Nanobody variants against the G domain of MnmE

The target was the TrmE-type G domain of the tRNA modification GTPase MnmE from Nostoc sp.

Target sequence: GLKVAIVGRPNVGKSSLLNAWSQSDRAIVTDLPGTTRDVVESQLVVGGIPVQVLDTAGIRETSDQVEKIGVERSRQAANTADLVLLTIDAATGWTTGDQEIYEQVKHRPLILVMNKIDLVEKQLITSLEYPENITQIVHTAAAQKQGIDSLETAILEIVQ

Starting nanobody, numbered sequentially along its chain: QVQLQESGGGLVQPGGSLRLSCAASGFTDSITKSSWVRQAPGEGREWVSSIIVADGVTYYDDSVKGRFTIARDNVKNTLYLLMDSLKSDDTAVYYCTTIVESPFVYAEKRVWGQGTQVTVSS

Here is the predicted structure of the unmutated complex.
């Protein structure tokens, strides 16, 4: 399946994005003989294509406050990913930290995820700057489960 | 789908002027922001200038402020870059690029033209 890395500065909403994506009808659910059904949050189906989200344990880590460690983790994820979801906080815009992560992952197919759009005016979102080489941009409010369909559409367009 | 075609590049002496044009075709009502980006040989792409379609607000890289002017004709869907006081450092392929947004989808896509060569040389 398609290997996807979700990267970004601390607190941009990577965990919320994974929550919204993995808790939708898109998760692979295995019915096993027994008493419970497990939802494998790293395994999703997008338009009939199996998707594996890499390093979901790292995404769930809330204590990752050292930005340099996050940059190195992003570089390593990009070495194995087929697609990178570079997540930024629309309320803060493109920061030096975002640029540092981008430099490590820009060699891979990439979708820019502008998260937390519920916290910013629409006209401000239009004025946000980001590297010109980024061609696929998705707007999400992951905590509100908004924009997931658009993310999947963008993924399908890239992998065609 | 939006298609972009640049024109107006060429050879010019230092201190000279050029006007670049970028004609947009297709579903041009979805364009929200238009930009010029340049790339010198062996270099990465460098943002030059942008204009926001809704309010006409313009932005410039510091290296071109006061020398370059971006403008957009919303009726003809043509983007312009008026370049004055050209320097050898301005030599590059100039690309027109736009942000296209769907009102029915939380997504946008950047579309690129094929570029036009500007050479500043004596």
């Amino acid at each position: 399946g398609l290997k996807v890395a979700i990267v970004g500065r601390p607190n941009v909403g990577k965990s919320s994005l994974l929550n919204a994506w993995s808790q939708s009808d898109r998760a692979i659910v295995t019915d096993l003989p027994g008493t419970t059904r497990d939802v494998v949050e790293s395994q999703l189906v997008v338009g009939g294509i199996p998707v594996q989200v890499l390093d979901t344990a790292g995404i769930r880590e809330t204590s990752d406050q050292v930005e340099k460690i996050g940059v190195e983790r992003s570089r390593q994820a990009a070495n194995t990913a087929d697609l990178v979801l570079l997540t930024i906080d629309a309320a803060t815009g493109w920061t030096t930290g975002d640029q540092e992560i981008y430099e490590q992952v820009k060699h891979r197919p990439l979708i820019l995820v502008m998260n937390k759009i519920d916290l910013v005016e629409k006209q401000l979102i239009t004025s946000l700057e980001y590297p010109e080489n980024i061609t696929q941009i998705v707007h999400t409010a992951a905590a509100q489960k908004q924009g997931i369909d658009s993310l999947e559409t963008a993924i399908l367009e890239i992998v065609q | 789908q939006v298609q972009l075609q640049e024109s107006g590049g060429g050879l010019v002496q230092p201190g000279g002027s050029l006007r670049l044009s970028c004609a947009a075709s297709g579903f041009t009502d979805s364009i929200t922001k238009s930009s010029w980006v340049r790339q010198a040989p062996g270099e990465g792409r460098e943002w030059v200038s942008s204009i926001i379609v809704a309010d006409g607000v313009t932005y410039y890289d510091d290296s071109v402020k006061g020398r370059f002017t971006i403008a957009r004709d919303n009726v003809k869907n043509t983007l312009y870059l008026l370049m004055d006081s050209l320097k050898s450092d301005d030599t590059a392929v100039y690309y027109c690029t736009t942000i296209v947004e769907s009102p029915f989808v939380y997504a946008e896509k950047r579309v690129w033209g094929q570029g036009t060569q500007v050479t500043v040389s004596s």

All structures and outcomes here were computed predictions, and none was checked by experiment.

Mutant 1, Y106H/R110K, was predicted to hold the target more weakly than the starting design, the first incumbent. Both mutations lay in the binder's CDR3 loop, one shrinking an aromatic ring and the other keeping a positive charge while giving up arginine's guanidinium group. Neither design could be placed reliably on the target, so contacts offered no explanation.

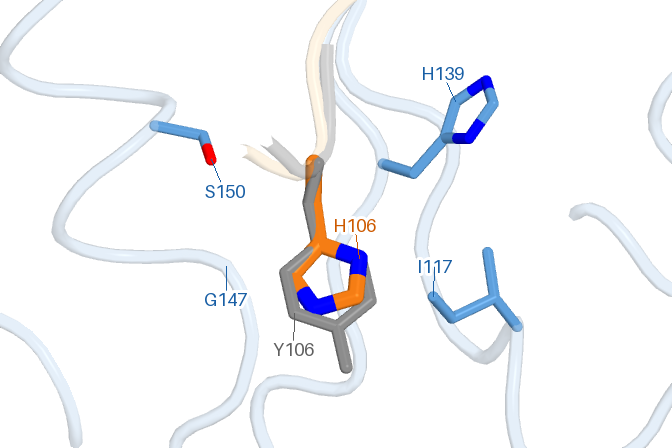
Y106H near target I117, H139, G147 and S150, with the old side chain gray, the new one orange and target residues blue. Dashes in these pictures mark polar contacts in a single prediction; the text follows the consensus of the predictions, so the two can differ.

When R110H was introduced into CDR3 as mutant 2, the modelled complex was weaker, again with no dependable binding mode. Histidine is shorter than arginine and mostly neutral, so lost reach or charge may have mattered.

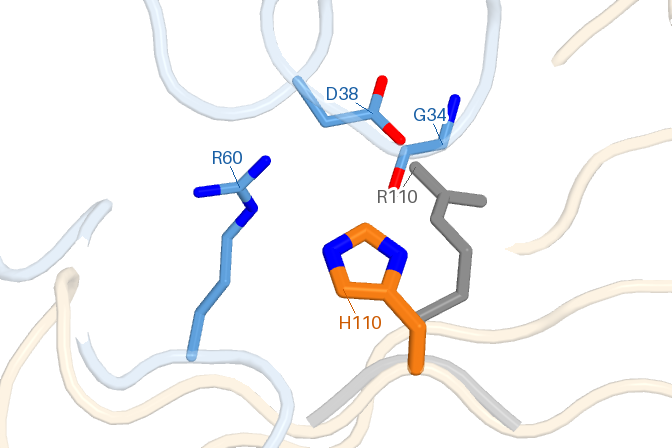
R110H with target G34, D38 and R60.

Relative to the incumbent, I99D/R110V in mutant 3 weakened the predicted interaction. The pair put an acid in place of a hydrophobic CDR3 residue and removed a positive charge. Placement stayed uncertain, and the two effects could not be separated.

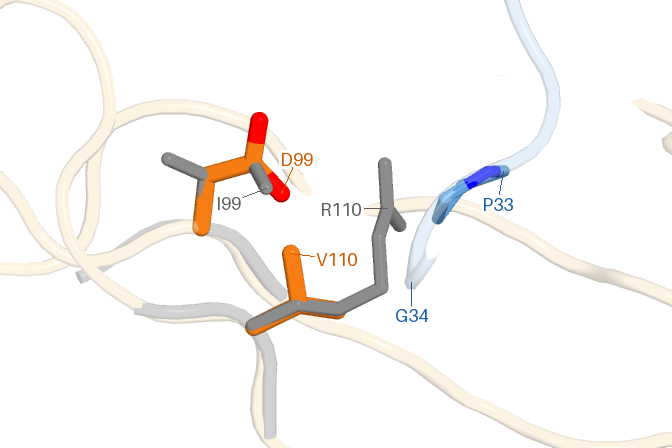
I99D/R110V with target P33 and G34.

With A107V, mutant 4 was expected to hold the target less tightly. Valine added branched bulk to CDR3 where there had been only a methyl group, but no trustworthy contacts showed why that was unfavorable.

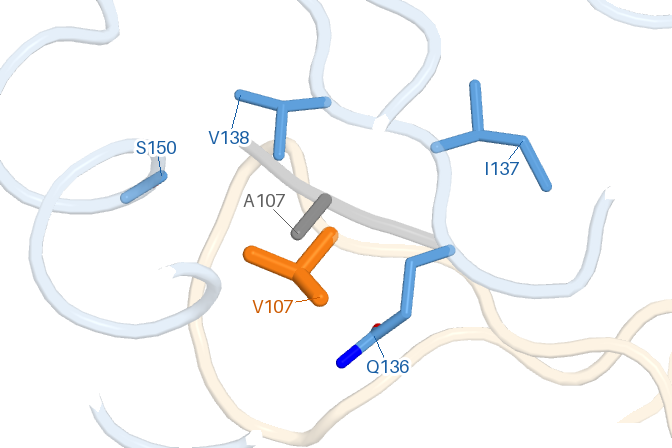
A107V beside target Q136, I137, V138 and S150.

When mutant 5 brought in A107Y/K109N, the computed complex was weaker. CDR3 gained a large ring and lost a positive charge. Either could have been responsible, as the binder still had no settled position.

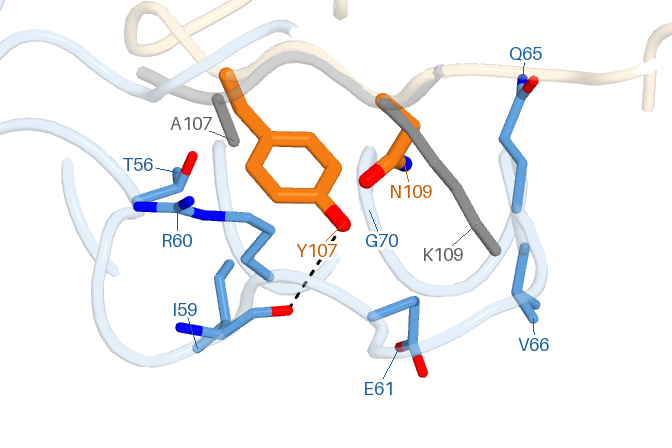
A107Y/K109N with target residues including I59, R60, E61 and Q65.

Compared with the incumbent, E108T in mutant 6 made the predicted interaction weaker. Replacing this CDR3 glutamate with a neutral, branched side chain produced no well-defined complex, and the starting design stayed in place.

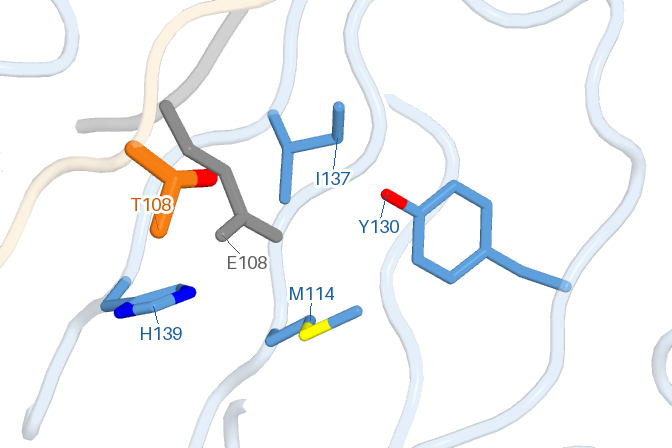
E108T among target M114, Y130, I137 and H139.

Mutant 7, E108S, was predicted to hold the target more tightly and became the incumbent. The binder now took a definite position, with S108 making a backbone-to-backbone hydrogen bond to target I137 and another hydrogen bond to target H139, both in a strand. Backbone pairing draws two chains close, which probably suited a small polar side chain. Threonine also carries a hydroxyl and had fared worse than glutamate, suggesting that removing the charge was insufficient and that even an extra methyl group was unwelcome.

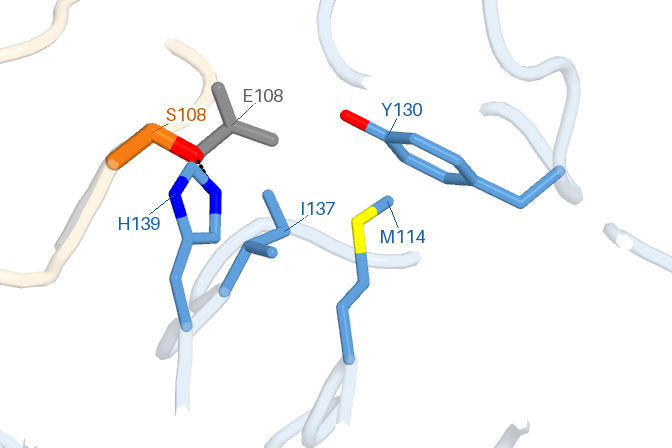
E108S among target M114, Y130, I137 and H139.

When T97D/S108Q was introduced as mutant 8, the modelled complex was far weaker. In the incumbent's CDR3, T97 had grazed target E132, while S108 had bonded to target I137 and H139. The mutant could not be placed reliably. Aspartate may have been repelled by the nearby glutamate, or glutamine may have been too long to sit against the strand.

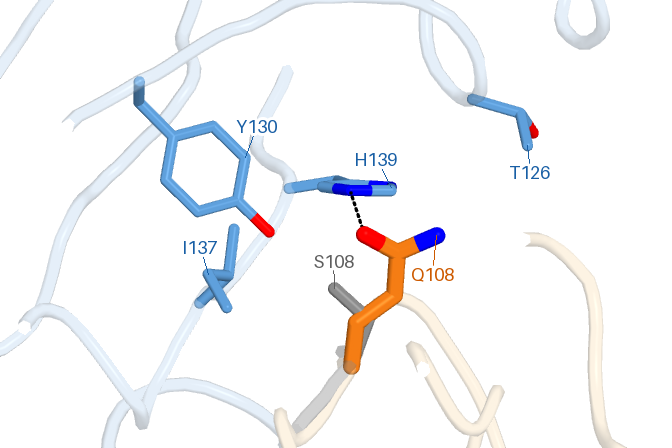
S108Q with target T126, Y130, I137 and H139.

Against the incumbent, T32H/E101F in mutant 9 made the predicted interaction much weaker. Binder T32, in CDR1, had only brushed target T126, whereas E101, in CDR3, had formed a salt bridge with target K122. No clear binding mode remained. Phenylalanine cannot form that salt bridge, which made it a plausible cause, although the bulkier histidine was not tested separately.

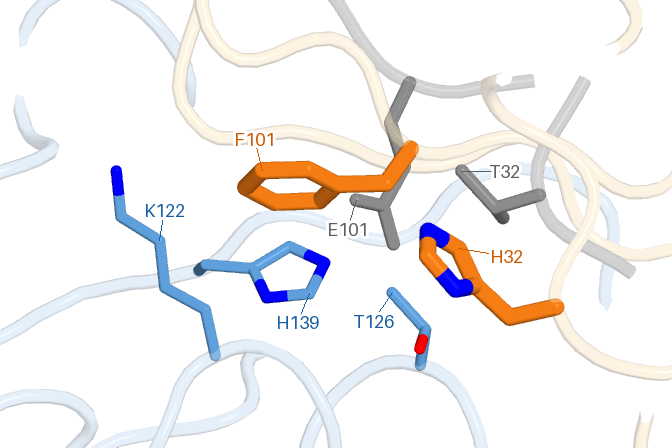
T32H/E101F with target K122, T126 and H139.

Carrying A107N/S108V, mutant 10 was expected to hold the target far more weakly. Binder A107 had lain in light contact with target I137, V138, H139 and S150, where asparagine may have been crowded. Valine also removed the hydroxyl at binder position 108 and added a branch like threonine's. The resulting placement was too uncertain to reveal new contacts.

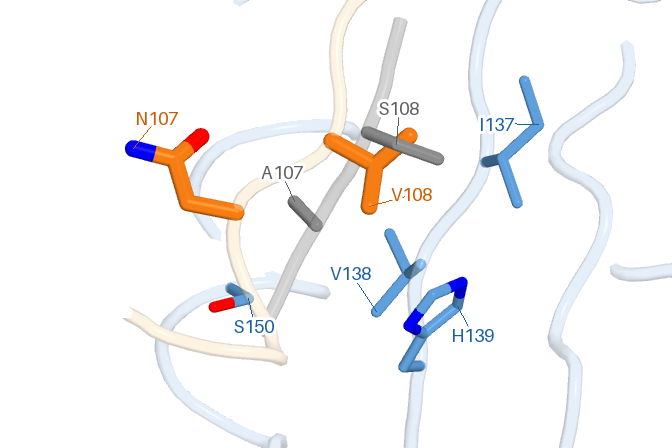
A107N/S108V beside target I137, V138, H139 and S150.

When S108M was made alone in mutant 11, the computed complex was far weaker. The arrangement in which serine bonded to target I137 and H139 gave way to no convincing alternative. One mutation at this position was thus enough to unsettle the model, presumably because methionine is long and lacks serine's hydroxyl.

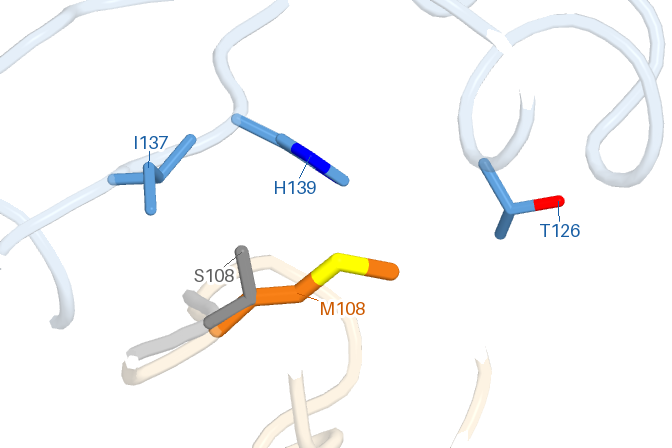
S108M with target T126, I137 and H139.

Relative to the incumbent, Y106N/S108I in mutant 12 greatly weakened the predicted interaction. Binder Y106 had rested against target I117, H139, Q146 and G147, with its backbone hydrogen bonded to the backbone of H139 and to S150. Asparagine could in principle keep backbone bonds, but offers much less packing surface. Isoleucine displaced the serine at the same time, so the loss of a defined complex could not be assigned to either.

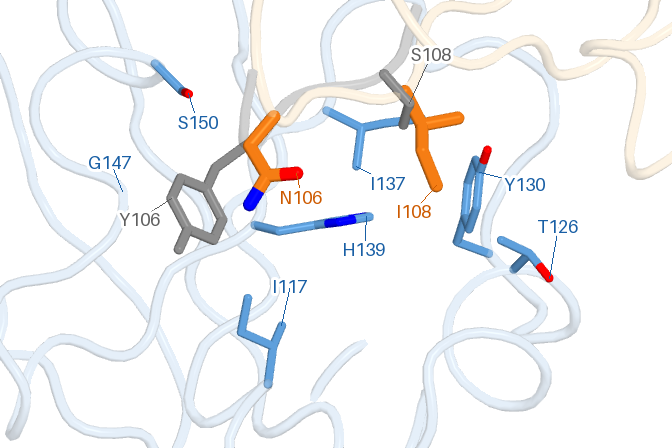
Y106N/S108I with target residues including I117, I137, H139 and G147.

Mutant 13, Y106M/S108L, was predicted to hold the target much less tightly. Methionine kept hydrophobic bulk at binder position 106 but lacked tyrosine's flat ring, and leucine offered no side-chain hydrogen bond to target H139. The binder had no reliable position. Given the result for S108M, leucine might have sufficed, so little could be inferred about methionine at 106.

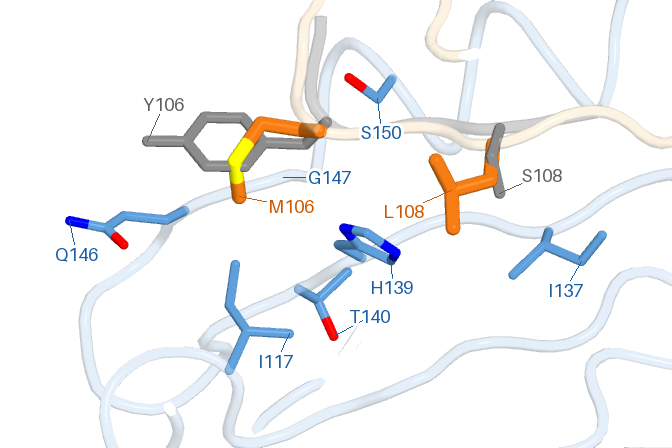
Y106M/S108L with target residues including I117, I137, H139 and Q146.

When A107D/S108L was introduced as mutant 14, the modelled complex was far weaker, and its geometry was uncertain. Two small binder residues along target I137 to H139 had become an acid and a bulky hydrophobe. Crowding or partial burial of a charge could have disfavored pairing with that strand. The E108S design remained the incumbent.

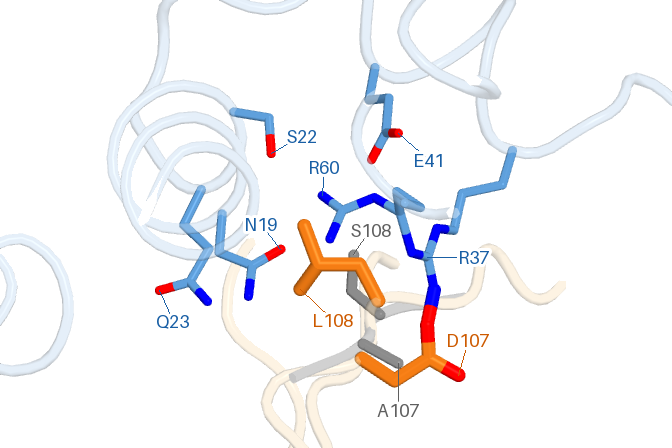
A107D/S108L with target residues including N19, S22, R37 and E41.

Compared with the incumbent, D55N/V105G in mutant 15 strengthened the predicted interaction, and both mutations were carried forward. In CDR2, D55 had made no persistent contact, while N55 lightly touched target Q123. In CDR3, V105 had grazed target S150, and G105 grazed target H139 instead. Elsewhere, binder R45 lost its hydrogen bond to target N133, and binder Y106 stopped packing against target H139. These contacts did not explain the gain. Glycine may have let the loop relax, or removing the negative charge may have helped, but neither mutation was tried alone.

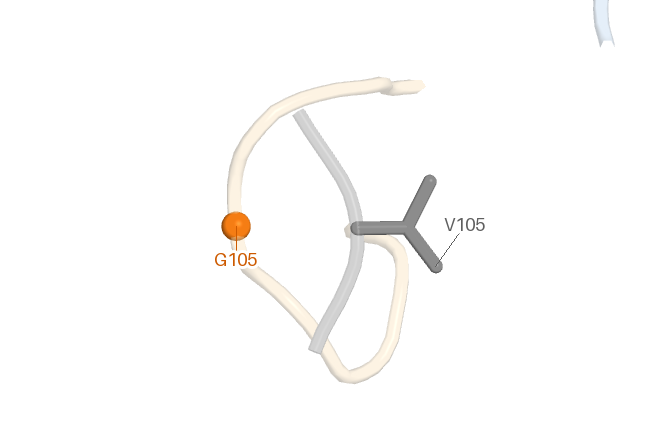
V105G, with no target residue near enough to be drawn.

With F104N/A107S, mutant 16 was expected to hold the target more tightly, and it became the incumbent. Binder F104 had lacked a steady partner, whereas N104 hydrogen bonded to target S150. Binder S107 packed against target V138, where alanine had made only glancing contacts. Exchanging an apparently idle hydrophobic ring for a polar partner and fitting more closely along the strand were both plausible benefits, though their shares were unknown.

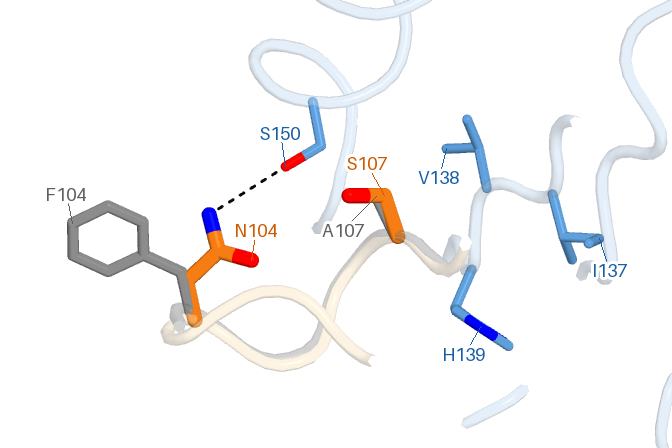
F104N/A107S beside target I137, V138, H139 and S150.

When mutant 17 introduced K33L/S108Y, the computed complex was much weaker. Binder K33, in CDR1, had donated hydrogen bonds to the backbone of target T126 and L128, which a leucine side chain cannot do. Binder S108 by now packed against target I137 as well as making its hydrogen bonds, and probably left little room for tyrosine. Either change could have accounted for the absence of a credible binding mode.

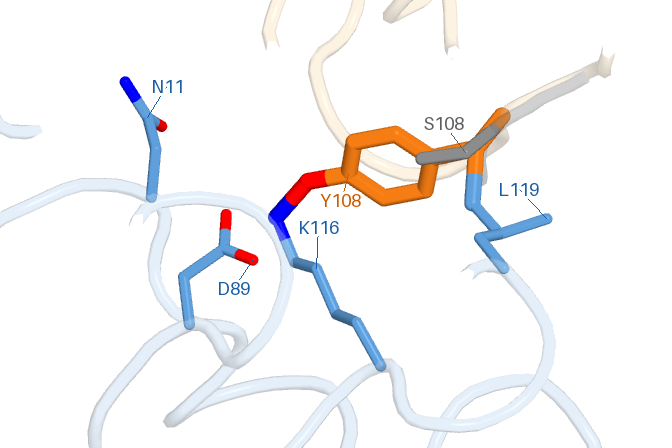
S108Y with target N11, D89, K116 and L119.

Relative to the incumbent, D29S/I99V in mutant 18 left the predicted interaction about the same, and it was not kept. Binder position 29, in CDR1, had no lasting target contact with either side chain. In CDR3, valine brushed target Y130 just as isoleucine had. Binder I52 lost its packing against target S127 without evident net cost. Both mutated positions seemed peripheral enough to tolerate these changes.

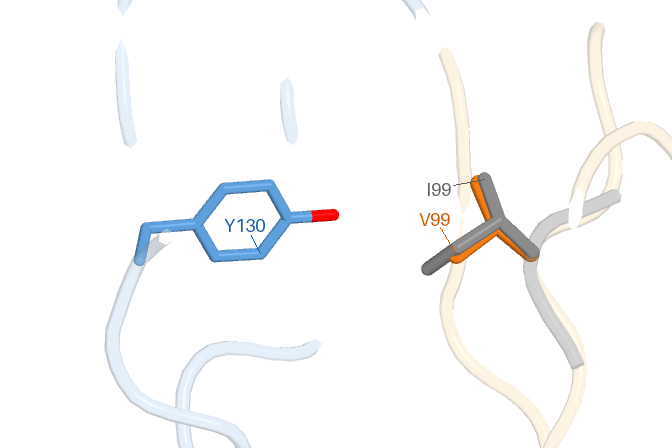
I99V beside target Y130.

Mutant 19, S107A/S108P, was predicted to hold the target far more weakly. The two binder serines had packed against target V138 and I137, and without them no reliable placement emerged. Alanine at 107 had been compatible with a defined complex earlier, making proline the likelier cause. Proline lacks both a hydroxyl and a backbone NH, and its ring tends to disrupt strand pairing.

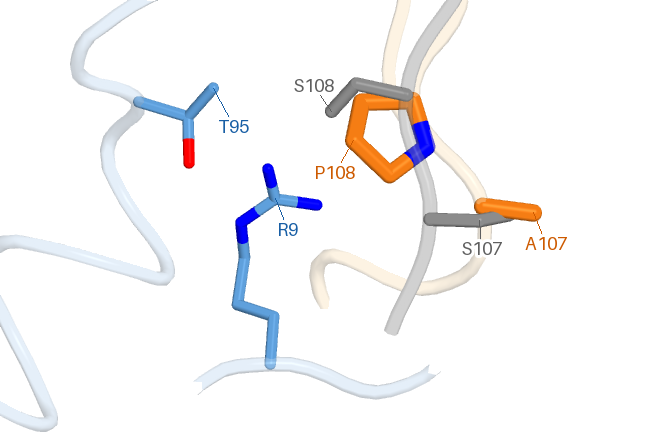
S107A/S108P with target R9 and T95.

The best design overall was mutant 16, carrying D55N/F104N/V105G/A107S/E108S. Its predicted binding was far better than that of the start, and its interface was modelled with moderate confidence.

Final sequence: QVQLQESGGGLVQPGGSLRLSCAASGFTDSITKSSWVRQAPGEGREWVSSIIVANGVTYYDDSVKGRFTIARDNVKNTLYLLMDSLKSDDTAVYYCTTIVESPNGYSSKRVWGQGTQVTVSS

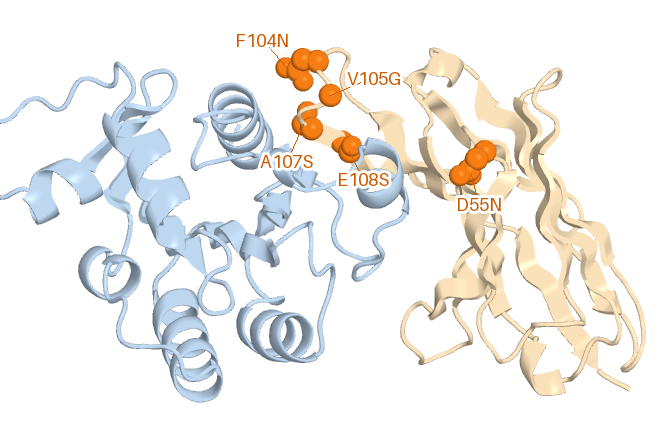
The whole final complex, with the target pale blue, the binder pale orange and side chains that differ from the start as orange spheres.

The predictions favored a CDR3 lying along target T135 to H139, with binder Y106, S108 and R110 pairing backbone to backbone with target H139, I137 and T135, respectively. The clearest preference was for small, polar serine at binder position 108. Around it, the favored design had a tyrosine at 106 against target I117, Q146 and G147, a small residue at 107 against target V138, glycine at 105, and asparagine at 104 bonding to target S150. The mutations kept at 104, 105 and 107, like D55N, were supported only in pairs.

Complementary charges flanked this core: binder E101 met target K122, binder K109 met target E157 while packing against Q136, and binder R110 met target E132. That glutamate also lay against the binder's hydrophobic framework residues V37, W47 and W112. Binder K33 supplied hydrogen bonds to the backbone of target T126 and L128, and binder I52 added nonpolar packing against target T126 and S127.

The predictions argued against branched or bulky residues or proline at binder position 108, valine at 107 and histidine at 110. They also favored leaving the binder's K33, E101, Y106 and K109 intact, though less firmly, since each had been replaced only alongside another mutation.